The target is the transcriptional regulator SlyA.

Target sequence: MNTEYKNFSKMLHLTSRALRMAIDRRLKYLGLSQASWVAVAAIAGAESPLSQSELAQRLGVEGATVVTMVDRLVKIGLVLRIPTPADRRKKLLVVTDEGKTLYEKVRTEADALGKEILEDVDARDMQVAMRVLEKVYNATETLT

Starting minibinder sequence: SEEARRAYDIGFAVFFFLLLLEESGEASPEDRRRYRRLANAGLAVFFRGLAELAGGNDPERLLRRM

A model of the two together, with the target as the first chain:
Amino acid sequence: MNTEYKNFSKMLHLTSRALRMAIDRRLKYLGLSQASWVAVAAIAGAESPLSQSELAQRLGVEGATVVTMVDRLVKIGLVLRIPTPADRRKKLLVVTDEGKTLYEKVRTEADALGKEILEDVDARDMQVAMRVLEKVYNATETLT
Amino acid sequence: SEEARRAYDIGFAVFFFLLLLEESGEASPEDRRRYRRLANAGLAVFFRGLAELAGGNDPERLLRRM
């Protein structure tokens, strides 16, 4: 039991690292750090535009950290701060056309990688793997 | 630290691939809500790991990783 848990945890980390590095190699030509395009993806993928304070809460980081992070993304032309019609002081974060193009390239490469690595995985094996991960997730969610 | 590296790697994978699965349109509405919740959790874990690798929540150190 303990050996199986340690092997599961190790494989989860090694698989995650391999996936991160594989997509990083495919996207290296964009000339951006992985943290930069992940941040753009988070802003672009939100169901509704986020304020900086909402982004800070979601990321679990300090507000000053988010301001500096967003300043960087604005400087390189990927994100804009847009005033709301009702309150000029409340700015919402939206991606630029360049940011949208970047996200589309990221999505295309990630989708291609996912299809390539899962090509030989039987659908039943995938379903079993998903059930195991959900059980582990739910069990940790009920711990207090 | 190794914990920060694990958070960085695992947080990335959870956020990135679950967000892509949600956008693919293959998941049920219930699954999409679950994937989005997990993706947001992964995002927080990723940036927490990154901040620790950069030497805490120091904005200047975090920016050097971007």

All structures and outcomes here are computed predictions, and none has been tested by experiment.

## Trial 1: F46Y

F46, in the binder's second helix, rests against target A35 and V38. Does the F46Y variant outperform the starting design at binding?

Prediction: Yes, it outperforms, and F46Y is carried forward. Y46 keeps both contacts and adds a hydrogen bond to target Q34, although binder N57 loses its backbone bond to target T65. Tyrosine probably suits this spot because its ring covers nonpolar side chains while its hydroxyl reaches a polar one.

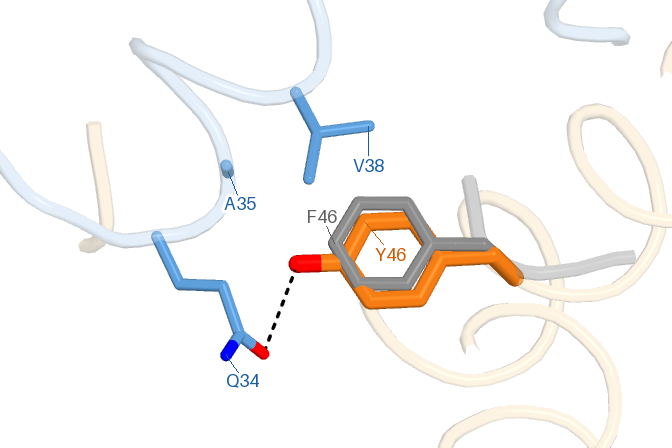
F46Y beside target Q34, A35 and V38, with the old side chain gray, the new one orange and target residues blue. Here and below, any dashes link polar atoms that lie close in one sampled model; the text goes by what most predictions agree on, which may be fewer bonds.

## Trial 2: R34E

Binder R34, in helix 2, lies against target Y137. Answer with up, down, or flat: how does R34E affect binding?

Prediction: Down, so R34 stays. E34 makes no lasting contact with the target. The shorter glutamate may be unable to reach Y137, and its charge is a poor match for target E134, which pairs with R34 in the starting model.

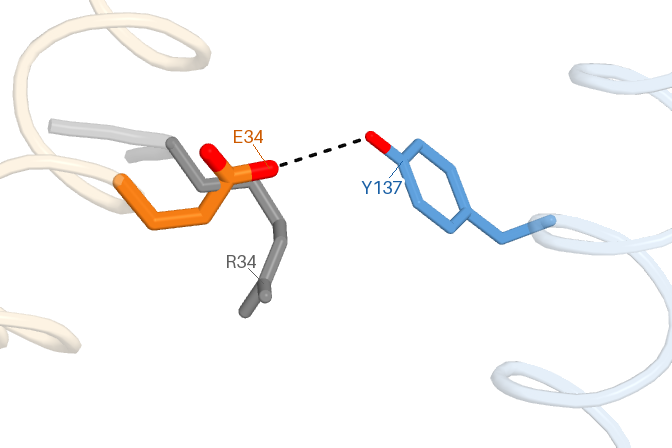
R34E with target Y137.

## Trial 3: R5E

Binder R5, in helix 1, sits near another positive charge, target R20. Any binding penalty from R5E?

Prediction: None; it's a bonus, and R5E is kept. E5 forms a salt bridge with target R17, and binder D9 gains one with the same arginine. Reversing the charge likely turns repulsion into attraction along this basic stretch of the target.

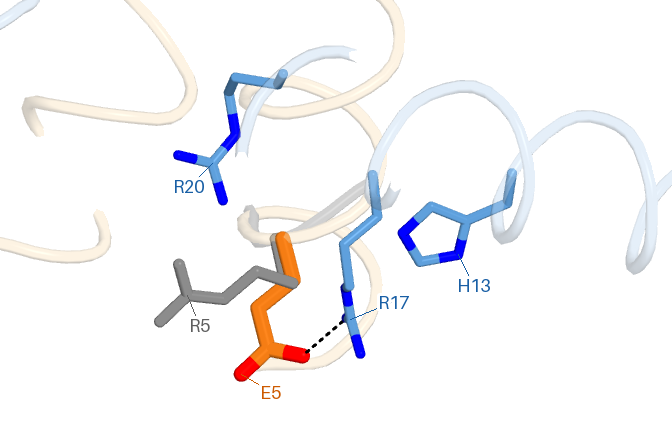
R5E with target H13, R17 and R20.

## Trial 4: Y8V

Binder Y8, in helix 1, leans on target R20. Is binding impaired by Y8V?

Prediction: No, it's preserved, but with no clear gain Y8 stays. V8 still touches R20, while contacts elsewhere come and go. This suggests that the aromatic ring is dispensable here.

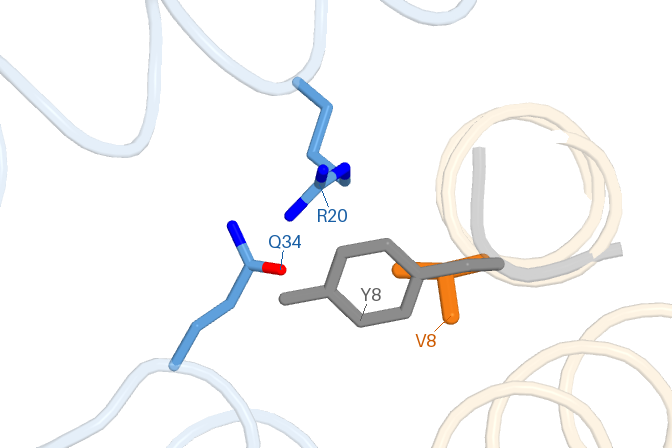
Y8V with target R20 and Q34.

## Trial 5: R36H/R37E/L38V/R65L

In binder helix 2, R36 forms a salt bridge with target E47 and a hydrogen bond to the backbone of target G45. Its neighbors R37 and L38 meet target Y137, by a hydrogen bond and by packing respectively. In helix 3, R65 grazes target S33. Verdict on R36H/R37E/L38V/R65L?

Prediction: Detrimental, and the set is dropped. H36 still touches E47 but loses the salt bridge and the G45 bond, and E37 gives up the bond to Y137. V38 stays against Y137, and the L65 backbone bonds to S33. The lost polar contacts may explain the decline, though no single mutation can be blamed.

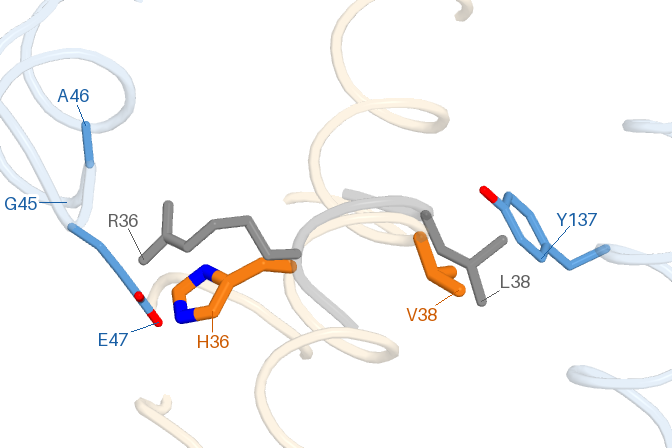
R36H and L38V with target G45, A46, E47 and Y137.

## Trial 6: L19W/E23G/L62F/R65F

In binder helix 1, L19 contacts target A41, G45 and Y103, while E23 hydrogen-bonds to Y103 and pairs with target R107. In helix 3, L62 only brushes target V61 and T65, as R65 does target S33. Does L19W/E23G/L62F/R65F retain, exceed, or fall short of the binding of the best design so far?

Prediction: Exceeds it, and all four mutations are kept. W19 spreads across target W37, Y103, R107 and A110, hydrogen-bonding to Y103 and, through its backbone, to R107. F62 settles against target T65 and M69, and the F65 backbone bonds to S33. G23 gives up the glutamate's polar contacts. Broader aromatic packing plausibly outweighs that loss, but this trial cannot divide the credit.

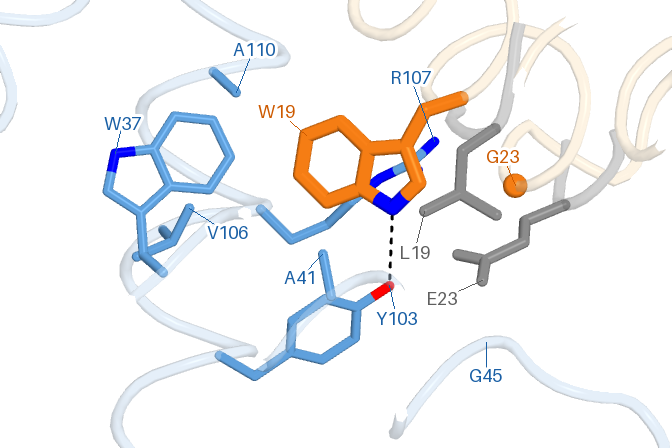
L19W and E23G with target W37, A41, Y103, R107 and A110.

## Trial 7: Y8A/L18F

In binder helix 1, Y8 lies against target R20, and L18 has no consistent target partner. Does the Y8A/L18F variant outperform the best design so far at binding?

Prediction: Yes, it outperforms, and both mutations are carried forward. A8 hardly reaches R20, and F18 also lacks a steady partner. Elsewhere, binder Y46 regains a hydrogen bond to target Q34 that had lapsed, and binder R48 bonds to the backbone of target G60. Contacts at the mutated positions do not explain the gain.

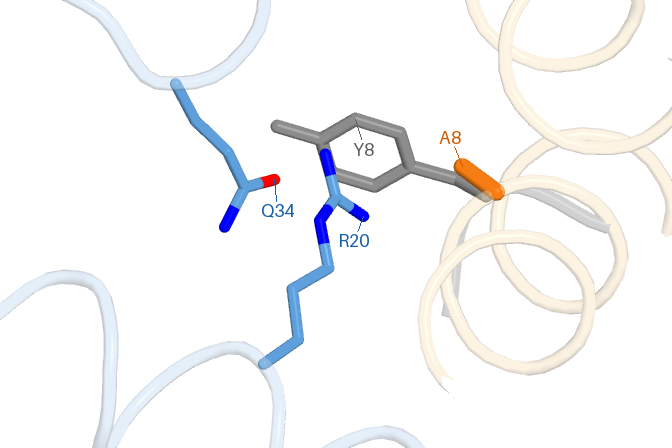
Y8A with target R20 and Q34.

## Trial 8: N40Y/A44Q/R48S/F62M

In binder helix 2, N40 contacts target R58, A44 skims target R58, L59 and G60, and R48 bonds to the G60 backbone. In helix 3, F62 covers target T65 and M69. Up, down, or flat: how does N40Y/A44Q/R48S/F62M affect binding?

Prediction: Down, so none of these is kept. Y40 hydrogen-bonds to target R58 and the A42 backbone, and Q44 to the target backbone at Q57 and R58. However, S48 loses G60 and M62 loses M69. The new hydrogen bonds apparently fail to compensate, perhaps because polar groups must shed water to form them.

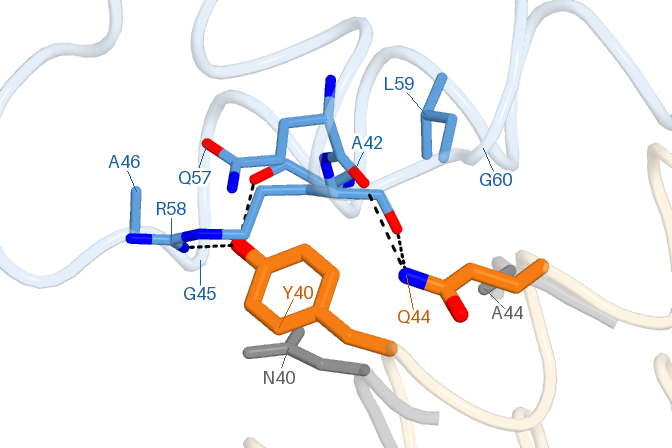
N40Y and A44Q with target A42, Q57, R58, L59 and G60.

## Trial 9: R36Y

Binder R36, in helix 2, lies against target E47 and forms a salt bridge with it. Any binding penalty from R36Y?

Prediction: None, and no bonus either, so R36 remains. Y36 leaves E47 and hydrogen-bonds to target R58. One polar contact seems to stand in for the other.

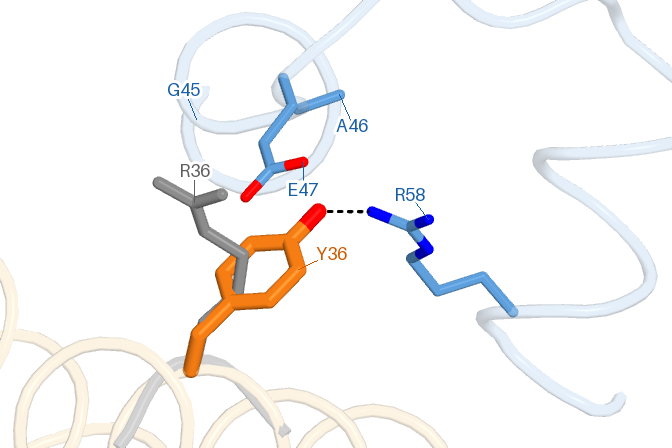
R36Y with target G45, A46, E47 and R58.

## Trial 10: M66F

M66, in the loop that ends the binder, nestles among target A35, S36, M69, R72 and L73, with its backbone bonded to target S33 and S36. Is binding impaired by M66F?

Prediction: No, it's preserved, and M66 stays. F66 retains the S33 bond and the packing against A35, S36 and M69, but loses the other contacts. Another bulky nonpolar side chain appears to fill this site adequately.

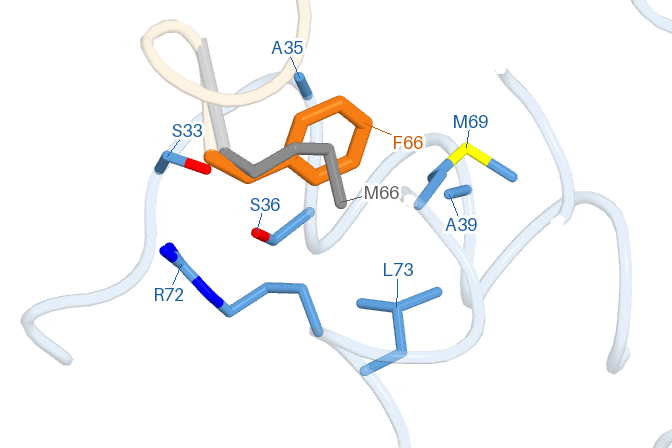
M66F with target S33, A35, S36, M69, R72 and L73.

## Trial 11: F16W

Binder F16, in helix 1, sits against target L19, I23 and A110. Verdict on F16W?

Prediction: Neutral, so F16 is retained. W16 keeps target L19 and A110, and exchanges I23 for target L113 and G114. This nonpolar patch seems to accept either ring, with the larger one shifting the packing to no net benefit.

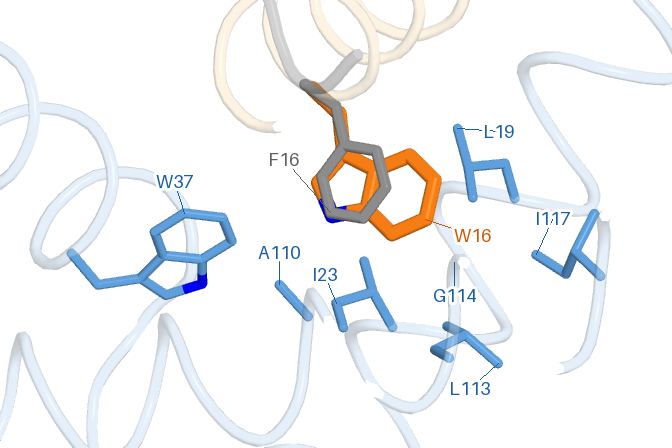
F16W with target L19, I23, A110, L113 and G114.

## Trial 12: R6I/W19F/G23S/M66F

In binder helix 1, R6 contacts target H13, W19 spans target W37, A41, Y103, R107 and A110, and G23 just reaches R107. Terminal M66 sits among target A35, S36, M69, R72 and L73. Does R6I/W19F/G23S/M66F retain, exceed, or fall short of the binding of the best design so far?

Prediction: Falls short of it, and the set is discarded. I6 still meets H13 and S23 hydrogen-bonds to R107, but F66 misses R72 and L73. F19 touches only Y103 and R107, with no hydrogen bond to either. Since M66F alone is neutral, the smaller ring at binder position 19 is a plausible cause, though it is not isolated here.

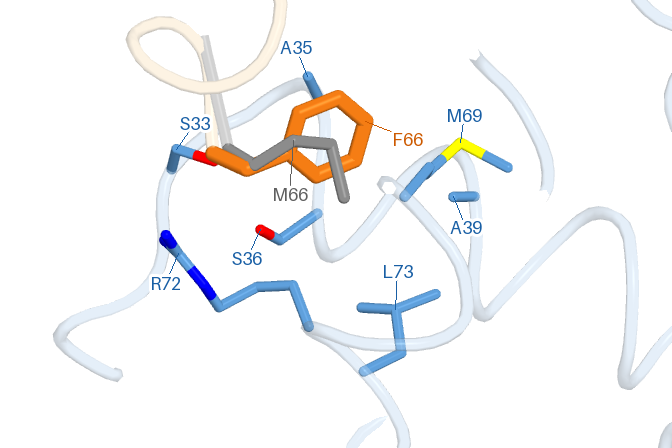
The M66F mutation of this set with target S33, A35, S36, M69, R72 and L73.

## Trial 13: F12M/A13Q/N40E/F62Q

In binder helix 1, F12 is surrounded by target L19, R20, I23, Q34, W37 and V38, and A13 abuts target S16. N40 in helix 2 meets target R58, and F62 in helix 3 covers target T65 and M69. Does the F12M/A13Q/N40E/F62Q variant outperform the best design so far at binding?

Prediction: No, it underperforms by a wide margin and is set aside. M12 loses target L19 and V38, and Q62 only grazes T65. Q13 hydrogen-bonds to S16 and E40 forms a salt bridge with R58, but binder D9 and I10 lose their hold on target H13. Reduced aromatic packing and crowding at binder position 13 could both contribute.

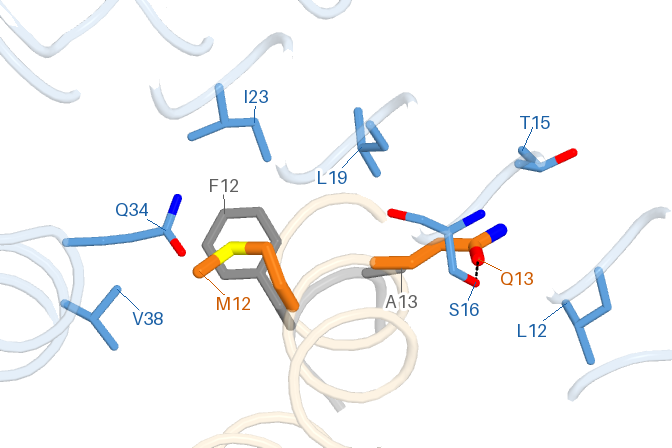
F12M and A13Q with target S16, L19, I23, Q34 and V38.

## Trial 14: R6L/M66E

Binder R6, in helix 1, touches target H13. Terminal M66 packs among target A35, S36, M69, R72 and L73. Up, down, or flat: how does R6L/M66E affect binding?

Prediction: Down sharply, and neither mutation is kept. L6 maintains the H13 contact, whereas E66 has no stable contact with the target. The likeliest reason is the cost of putting a charge into a largely nonpolar site, although R6L may share the blame.

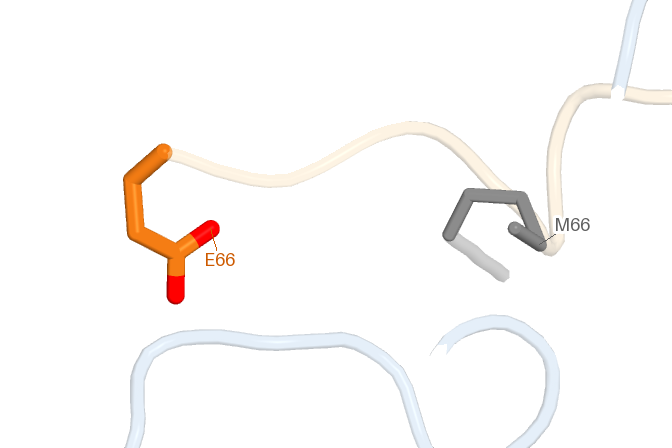
M66E, with the old binder laid onto the new pose and no target residues drawn.

## Trial 15: W19L

Binder W19, in helix 1, lies across target W37, A41, Y103, R107 and A110 and hydrogen-bonds to Y103. Any binding penalty from W19L?

Prediction: Yes, a penalty, so W19 stays. The leucine keeps only its backbone bond to R107, and nearby binder F15 loses target W37. This single reversal isolates the tryptophan's contribution, which probably comes from its broad ring and its ability to donate a hydrogen bond.

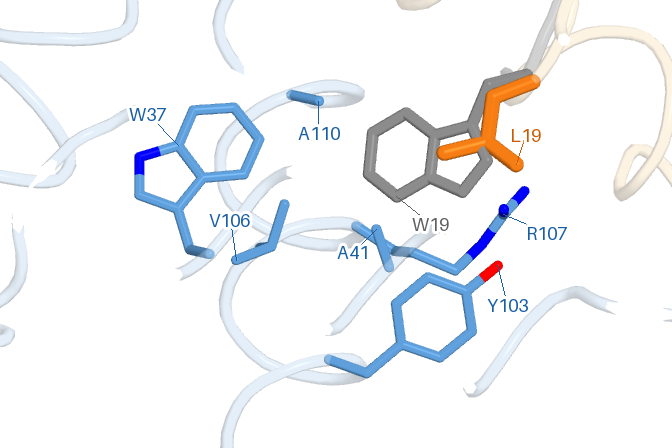
W19L with target W37, A41, Y103, V106, R107 and A110.

## Trial 16: A44G

Binder A44, in helix 2, makes only glancing contact with target R58, L59 and G60. Is binding impaired by A44G?

Prediction: No, it's preserved, and A44 remains. G44 still brushes R58 and L59, suggesting that the methyl group adds little to the interface.

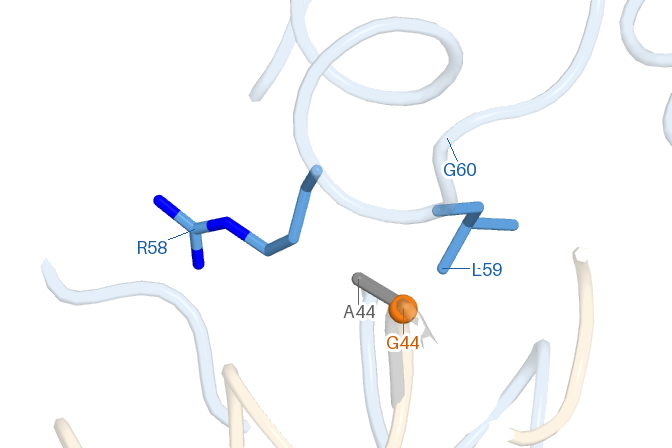
A44G with target R58, L59 and G60.

## The best design and its lessons

The best design overall carries R5E/Y8A/L18F/L19W/E23G/F46Y/L62F/R65F, from trials 1, 3, 6 and 7. It is predicted to bind far better than the start, and its interface is modelled with confidence.

Final sequence: SEEAERAADIGFAVFFFFWLLEGSGEASPEDRRRYRRLANAGLAVYFRGLAELAGGNDPERFLRFM

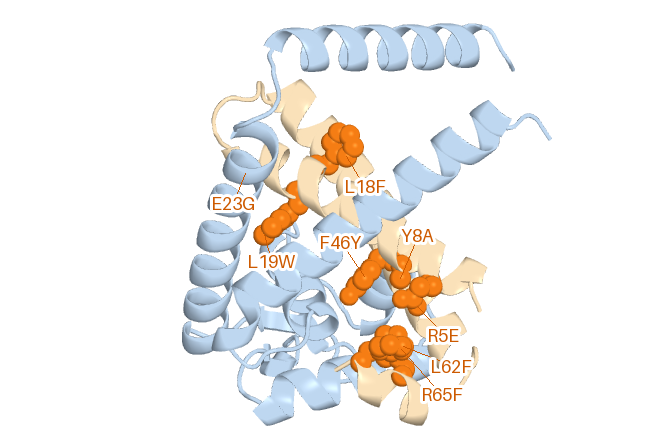
The whole final complex, with the target pale blue, the binder pale orange and side chains that differ from the start as orange spheres.

The predictions favor an aromatic face on binder helix 1. Tryptophan at position 19, against target W37, Y103, R107 and A110, has the most direct support. Binder F12 and F16 cover the patch around target L19 and I23, and position 16 also accepts tryptophan. Near the start of this helix, acidic E5 and D9 complement the target's R17 and R20 region.

In helix 2, the predictions favor tyrosine at 46 to reach target Q34, alongside binder F47 against target V38, L59 and M69. Arginine is preferred to glutamate at binder position 34, while 36 accepts arginine or tyrosine, and small residues suffice at 8 and 44. At the binder's far end, the favored design places F62 on target T65 and M69, with a bulky nonpolar residue at 66, either methionine or phenylalanine.

The predictions argue against shrinking binder W19. With less certainty, because the mutations come in groups, they also argue against a charge at 66, a larger residue at 13, and giving up aromatic packing at 12 and 62 in exchange for extra polar contacts.